Researcher: One leucine on the target, a pectinesterase inhibitor domain-containing protein from Lupinus, touches every helix of this 74-residue minibinder.

The target sequence: MAIKKGIEGQNYLLNLMKTNPSQAIHECATIDYNGSISSFKIAKVDLTQDPLSASYDAKIASDGPTKCEEAIKADNINDPTLFNMNKTILLLSDIASLAANKVGRF

The starting binder: NLLEQLVEDKLNAFAKSPPAKKILKLEDKLDDDDDDDDDDKKKLSKKINDLKEFQADMIIKKAKKIYKKLLKKS

The two are predicted to dock like this:
Amino acid sequence: MAIKKGIEGQNYLLNLMKTNPSQAIHECATIDYNGSISSFKIAKVDLTQDPLSASYDAKIASDGPTKCEEAIKADNINDPTLFNMNKTILLLSDIASLAANKVGRF
Amino acid sequence: NLLEQLVEDKLNAFAKSPPAKKILKLEDKLDDDDDDDDDDKKKLSKKINDLKEFQADMIIKKAKKIYKKLLKKS
């Protein structure tokens, strides 16, 4: 559901690594954002047939930006665009999870 | 599946919308407010959760409204 935003954030991180190659940014761009994108894809597949599973998978997508923010803070990286992208993905995880809970109520 | 795509479209539109930006600003305030009492933090957290719930409900209602219109025309 937020697959497009996850991919846009991953591409920003991949470009950022070209000018600021750190292990934290590398982890964010690969492991953390790939995990979030995969969780959103699974949530979309389950949305109508198994809304409870879709809600859970959308909530799990928040783990990626959470781990990314922890690694970035540990390395003392201050990139407001990256923080905003992480916060946007966290919001979309919450909204998608809540929305999935409402699909079965019609 | 058409409904799943409609929900995705509305989520993408929400991500760039003024209500989404408002929620993000409120979450920033919650994180920056370490010296406030617990009652103020609970009120702000409840406001954020209520806004999230309202937006999720609107996304589903909008997607289902369009979906029902398409079914009637087919």

Modeller: That is Leu91, which forms a hydrophobic patch with target Leu92 and Ile95, bordered by lysines. All structures and outcomes here are computed predictions, not laboratory measurements.

Researcher: Binder Ala56, in helix 3, rests against target Leu98, Ala99 and Lys102. Does binding drop with Ala56Ile?

Modeller: Yes, predicted binding drops sharply, and no reliable pose emerges. The space probably cannot fit a larger, branched side chain.

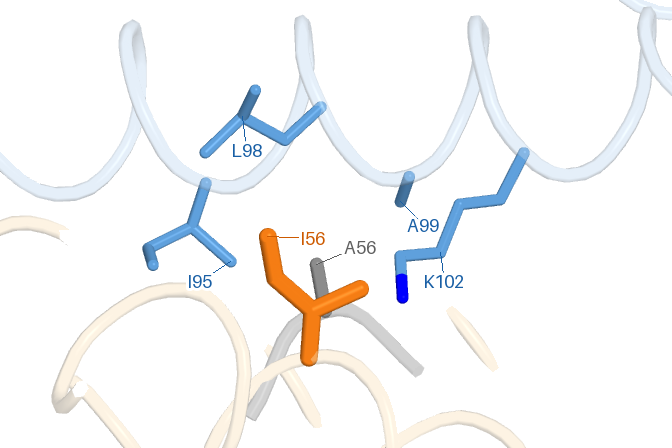
Ala56Ile, with the old side chain gray, the new one orange, and target Ile95, Leu98, Ala99 and Lys102 blue. Here and below, any dashes link polar atoms that lie close in one sampled model; the text counts only contacts that most of the models share.

Researcher: In binder helix 3, Lys52 touches target Leu91 and Ile95 and pairs with Asp94, while Lys64 meets target Phe106. Is Lys52Ser+Lys64Ile bad news?

Modeller: Yes, modelled binding suffers badly, leaving the placement uncertain. Losing the salt bridge may matter, but neither mutation is isolated.

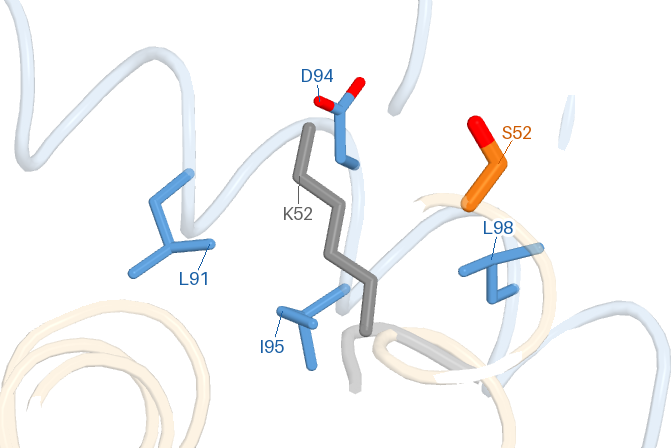
Lys52Ser, overlaid on the earlier pose, near target Leu91, Asp94 and Ile95.

Researcher: Binder Glu4, in helix 1, touches target Lys44 and Leu47 and hydrogen-bonds to Thr48; Gln55, in helix 3, has no stable contact. Does Glu4Tyr+Gln55Leu improve or worsen binding?

Modeller: It greatly worsens the prediction, with no dependable structure to explain why.

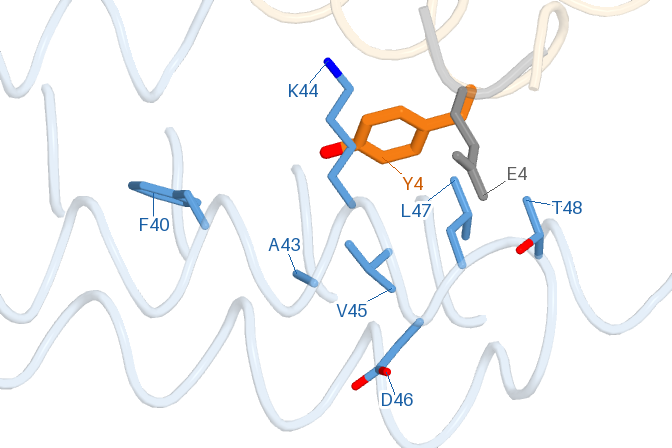
Glu4Tyr beside target Lys44, Leu47 and Thr48.

Researcher: Binder Lys16, in helix 1, has no lasting target partner. Does binding fall with Lys16Asp?

Modeller: No, predicted binding climbs steeply, making this the running best. Asp16 forms a salt bridge with target Lys5, plausibly turning repulsion into attraction. Binder Glu8 also trades its bridge to target Lys44 for hydrogen bonds to the backbone of Ala2 and Ile3.

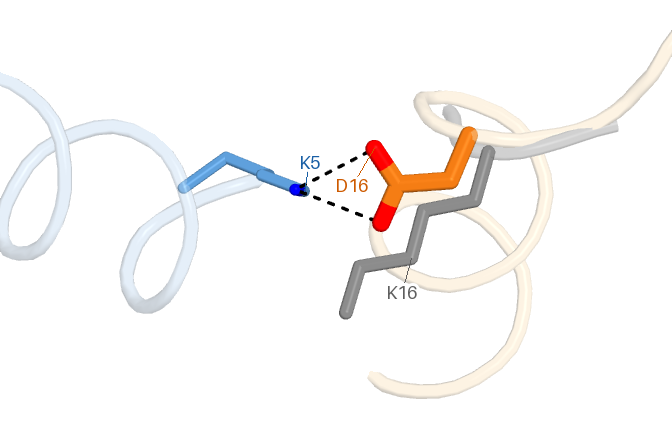
Lys16Asp beside target Lys5.

Researcher: Binder Leu24, in helix 2, lies against target Lys87 and Leu91. Does Leu24Trp hurt?

Modeller: Yes, computed binding suffers heavily. Tryptophan touches target Asn84, Thr88 and Leu91, while binder Glu8 returns to its old salt bridge. The bulky ring may shift the binder.

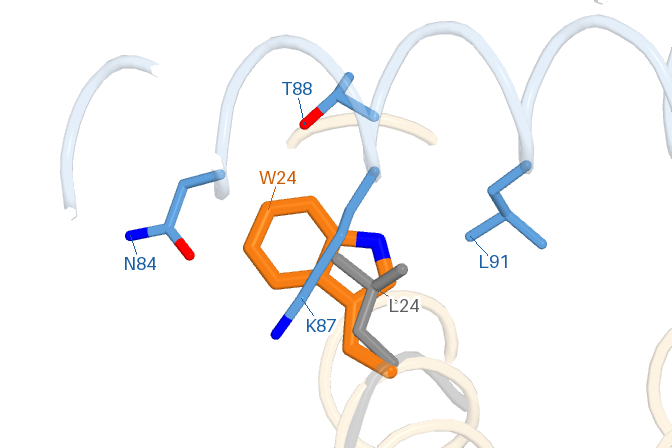
Leu24Trp among target Asn84, Lys87, Thr88 and Leu91.

Researcher: Binder Leu11, in helix 1, contacts target Met1, Leu92, Ile95 and Ala96. Is Leu11Ile better or worse?

Modeller: Better in the prediction, so it joins Asp16 in the running best. Isoleucine exchanges target Ile95 for Ala2 and keeps the rest. Branching nearer the backbone may suit this hydrophobic spot.

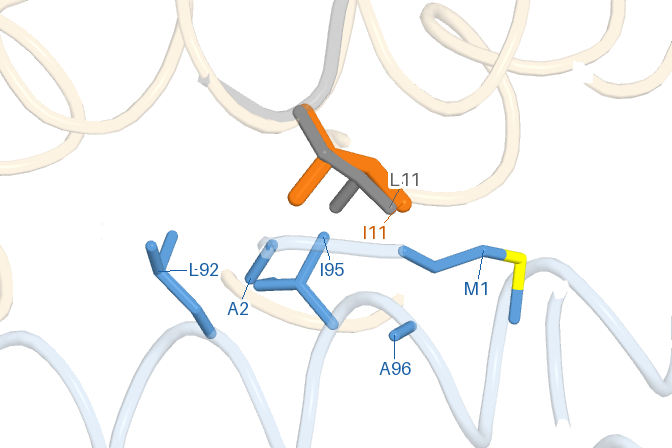
Leu11Ile among target Met1, Ala2, Leu92, Ile95 and Ala96.

Researcher: Binder Glu4 still meets target Lys44, Leu47 and Thr48. Does binding drop with Glu4Gln?

Modeller: No, predicted binding holds about steady, and the running best keeps Glu4. Glutamine hydrogen-bonds to target Thr48 and the backbone of Lys44 and Val45, while binder Asn1 loses its bond to Thr48. The charge here seems dispensable.

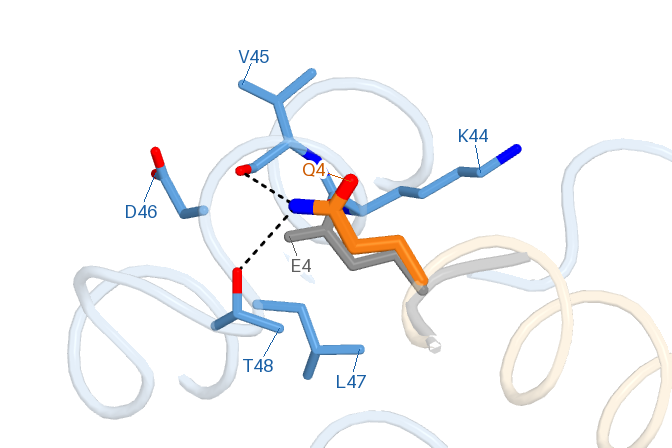
Glu4Gln beside target Lys44, Val45, Leu47 and Thr48.

Researcher: Is Glu4Trp+Leu24Met bad news? It replaces that same glutamate and the binder leucine against target Lys87 and Leu91.

Modeller: Yes, modelled binding suffers. Trp4 touches target Leu47 and Val103 and still bonds to Thr48; Met24 adds target Thr88. However, binder Val7 loses target Leu47, and binder Glu8 loses target Ala2. Either mutation could be displacing helix 1.

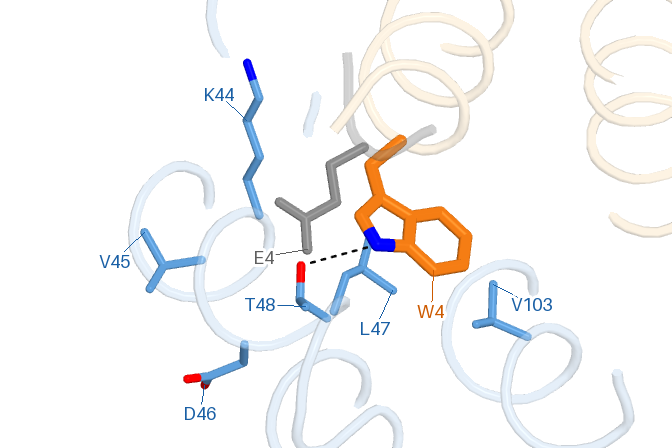
Glu4Trp near target Leu47, Thr48 and Val103.

Researcher: Binder Asp16 pairs with target Lys5. Does the reversal, Asp16Lys, improve or worsen things?

Modeller: It worsens predicted binding greatly. The bridge disappears, and binder Glu8 leaves target Ala2 and Ile3 to pair with Lys44, reinforcing the case for an acid facing Lys5.

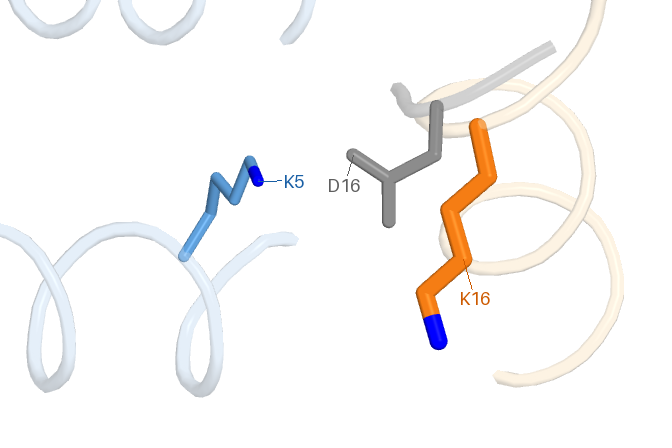
Asp16Lys beside target Lys5.

Researcher: Binder Phe14, in helix 1, covers target Leu91, Leu92 and Ile95, and Asp16 has its bridge. Does binding drop with Phe14Thr+Asp16Trp?

Modeller: Yes, expected binding plunges, with no trustworthy arrangement. Hydrophobic cover and charge pairing are probably both lost, though this round cannot separate them.

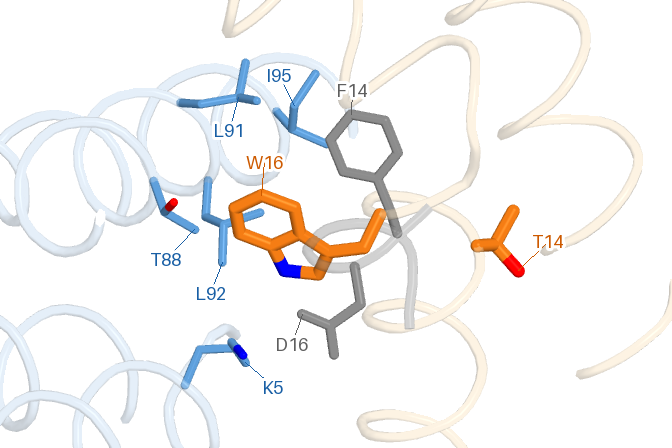
Phe14Thr+Asp16Trp, overlaid on the earlier pose, near target Lys5, Leu91, Leu92 and Ile95.

Researcher: Binder Lys52 lies along target Leu91 and Ile95 and bridges to Asp94. Does Lys52Arg do harm?

Modeller: Yes, the prediction is far worse, and the pose is unresolved. Arginine retains the charge, so lysine's slimmer shape probably matters.

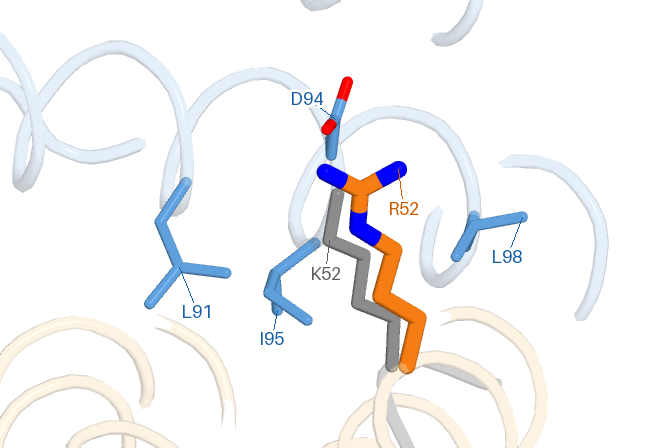
Lys52Arg, overlaid on the earlier pose, near target Leu91, Asp94 and Ile95.

Researcher: Binder Glu8, in helix 1, touches target Met1 and Lys44 and hydrogen-bonds to the backbone of Ala2, Ile3 and Lys4. Does Glu8Gln strengthen or weaken binding?

Modeller: It weakens computed binding. Glutamine keeps Met1 and bonds to Lys44, but gives up the backbone bonds. A carboxylate is probably the better acceptor for backbone NH groups at the start of a target helix.

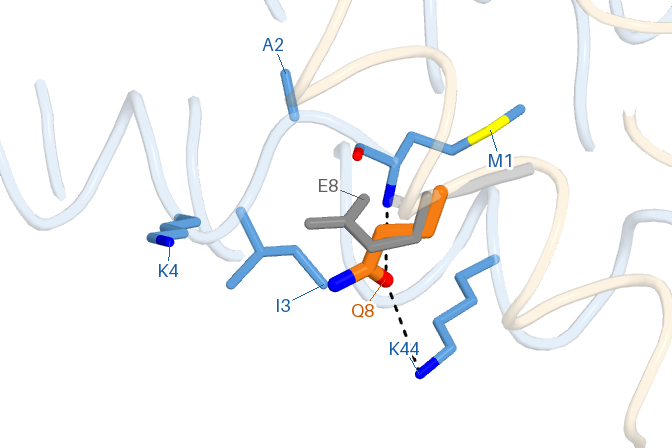
Glu8Gln near target Met1, Ala2, Ile3, Lys4 and Lys44.

Researcher: Binder Ala15, in helix 1, sits against target Lys5 and Leu92. Does binding fall with Ala15Val?

Modeller: Yes, predicted binding falls steeply. Valine adds target Thr88, but binder Glu8 loses its bonds to target Ala2 and Ile3. The extra bulk may wedge the helix away.

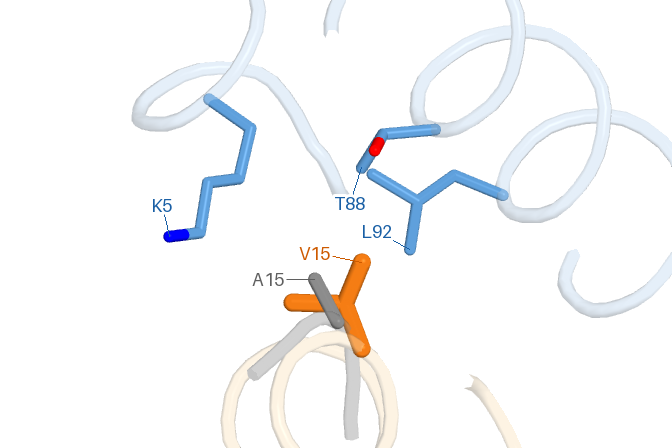
Ala15Val among target Lys5, Thr88 and Leu92.

Researcher: In binder helix 2, Ala20 grazes target Leu91 and Ile23 rests on it. Is Ala20Asp+Ile23Leu bad news?

Modeller: Yes, modelled binding suffers severely, without a convincing pose. A charge beside Leu91 could be costly, but so could reshaping position 23.

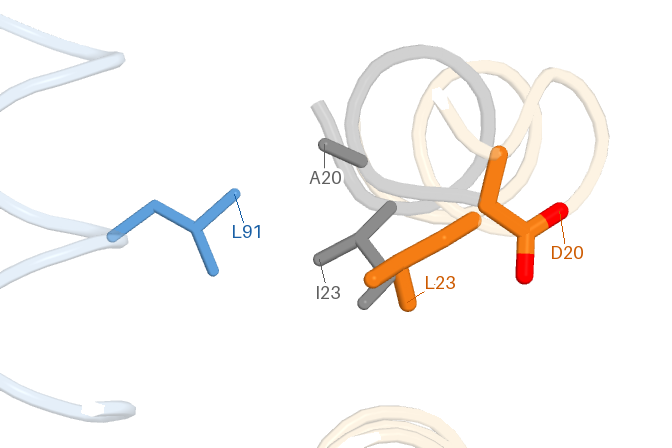
Ala20Asp+Ile23Leu, overlaid on the earlier pose, beside target Leu91.

Researcher: Binder Glu4 bonds to target Thr48, and Asp28, in binder helix 2, pairs with target Lys87. Does Glu4Arg+Asp28Glu improve or worsen binding?

Modeller: It worsens the prediction. Glu28 keeps the bridge and Arg4 bonds to target Thr48 and the Val45 backbone, but binder Asn1 and Glu8 lose target Thr48 and Ala2, respectively. Arginine may be unwelcome near target Lys44, though neither mutation appears alone.

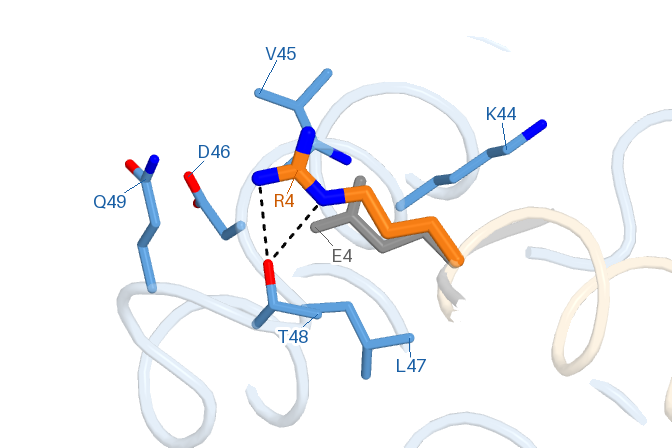
Glu4Arg beside target Lys44, Val45, Leu47 and Thr48.

Researcher: Binder Phe14 spans target Leu91, Leu92 and Ile95. Does binding drop with Phe14Lys?

Modeller: Yes, expected binding drops sharply, and no credible complex emerges. Lysine, like threonine earlier, probably cannot replace the ring's broad nonpolar surface.

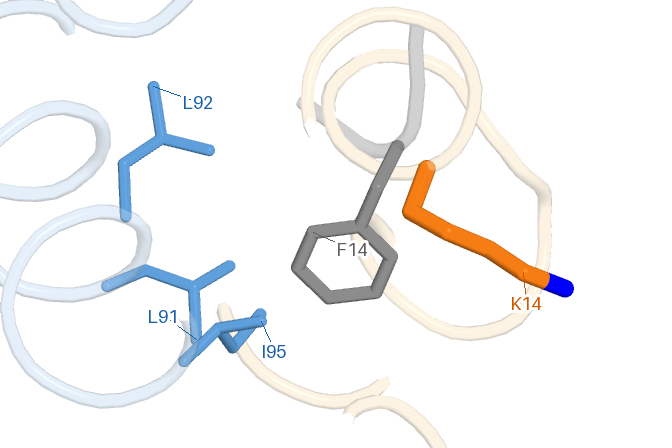
Phe14Lys beside target Leu91, Leu92 and Ile95.

Researcher: Binder Glu4 contacts target Lys44, Leu47 and Thr48, and its neighbor Gln5 hydrogen-bonds to Lys44. Is Glu4Gln+Gln5Asp bad news?

Modeller: No, good news: predicted binding rises, and both mutations enter the running best. Gln4 keeps those partners, while Asp5 forms a salt bridge with Lys44. Since Glu4Gln alone looks neutral, Asp5 probably supplies the gain.

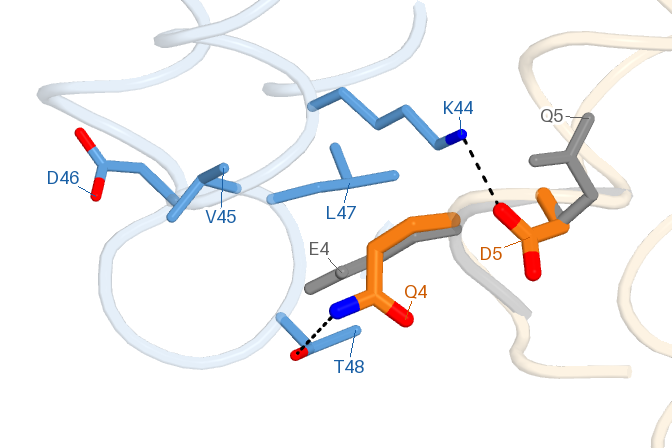
Glu4Gln+Gln5Asp beside target Lys44, Leu47 and Thr48.

Researcher: Which design is best overall?

Modeller: The one carrying Glu4Gln+Gln5Asp+Leu11Ile+Lys16Asp, predicted to bind far better than the start.

Its sequence: NLLQDLVEDKINAFADSPPAKKILKLEDKLDDDDDDDDDDKKKLSKKINDLKEFQADMIIKKAKKIYKKLLKKS

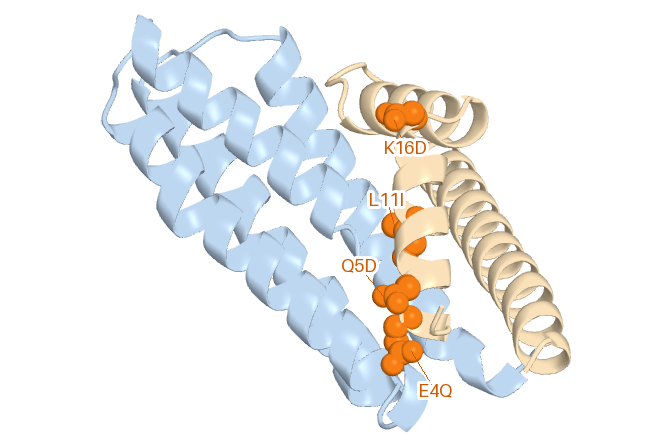
The final complex, with the target pale blue, the binder pale orange and side chains that differ from the start as orange spheres.

Researcher: What does this target want from a binder?

Modeller: The predictions favor a closely fitted hydrophobic center: binder Phe14 over target Leu91, Leu92 and Ile95, binder Ile11 beside target Ala2 and Ala96, and binder Ile23 and Leu24 against Leu91. Binder positions 15 and 56 appear to need something small, like alanine.

Around that center, they favor acids facing lysines, especially binder Asp5 and Asp16 opposite target Lys44 and Lys5. Binder Asp28 likewise pairs with target Lys87, and binder Glu53 and Asp57 with target Lys102, though their separate contributions are unknown. They also favor binder Glu8 against the target's N-terminal backbone, binder Lys52 opposite target Asp94, and glutamate or glutamine at binder position 4.

In the binder, they argue against added bulk at 15 or 56, tryptophan at 24, lysine at 14 or 16, and even the conservative-looking Glu8Gln and Lys52Arg.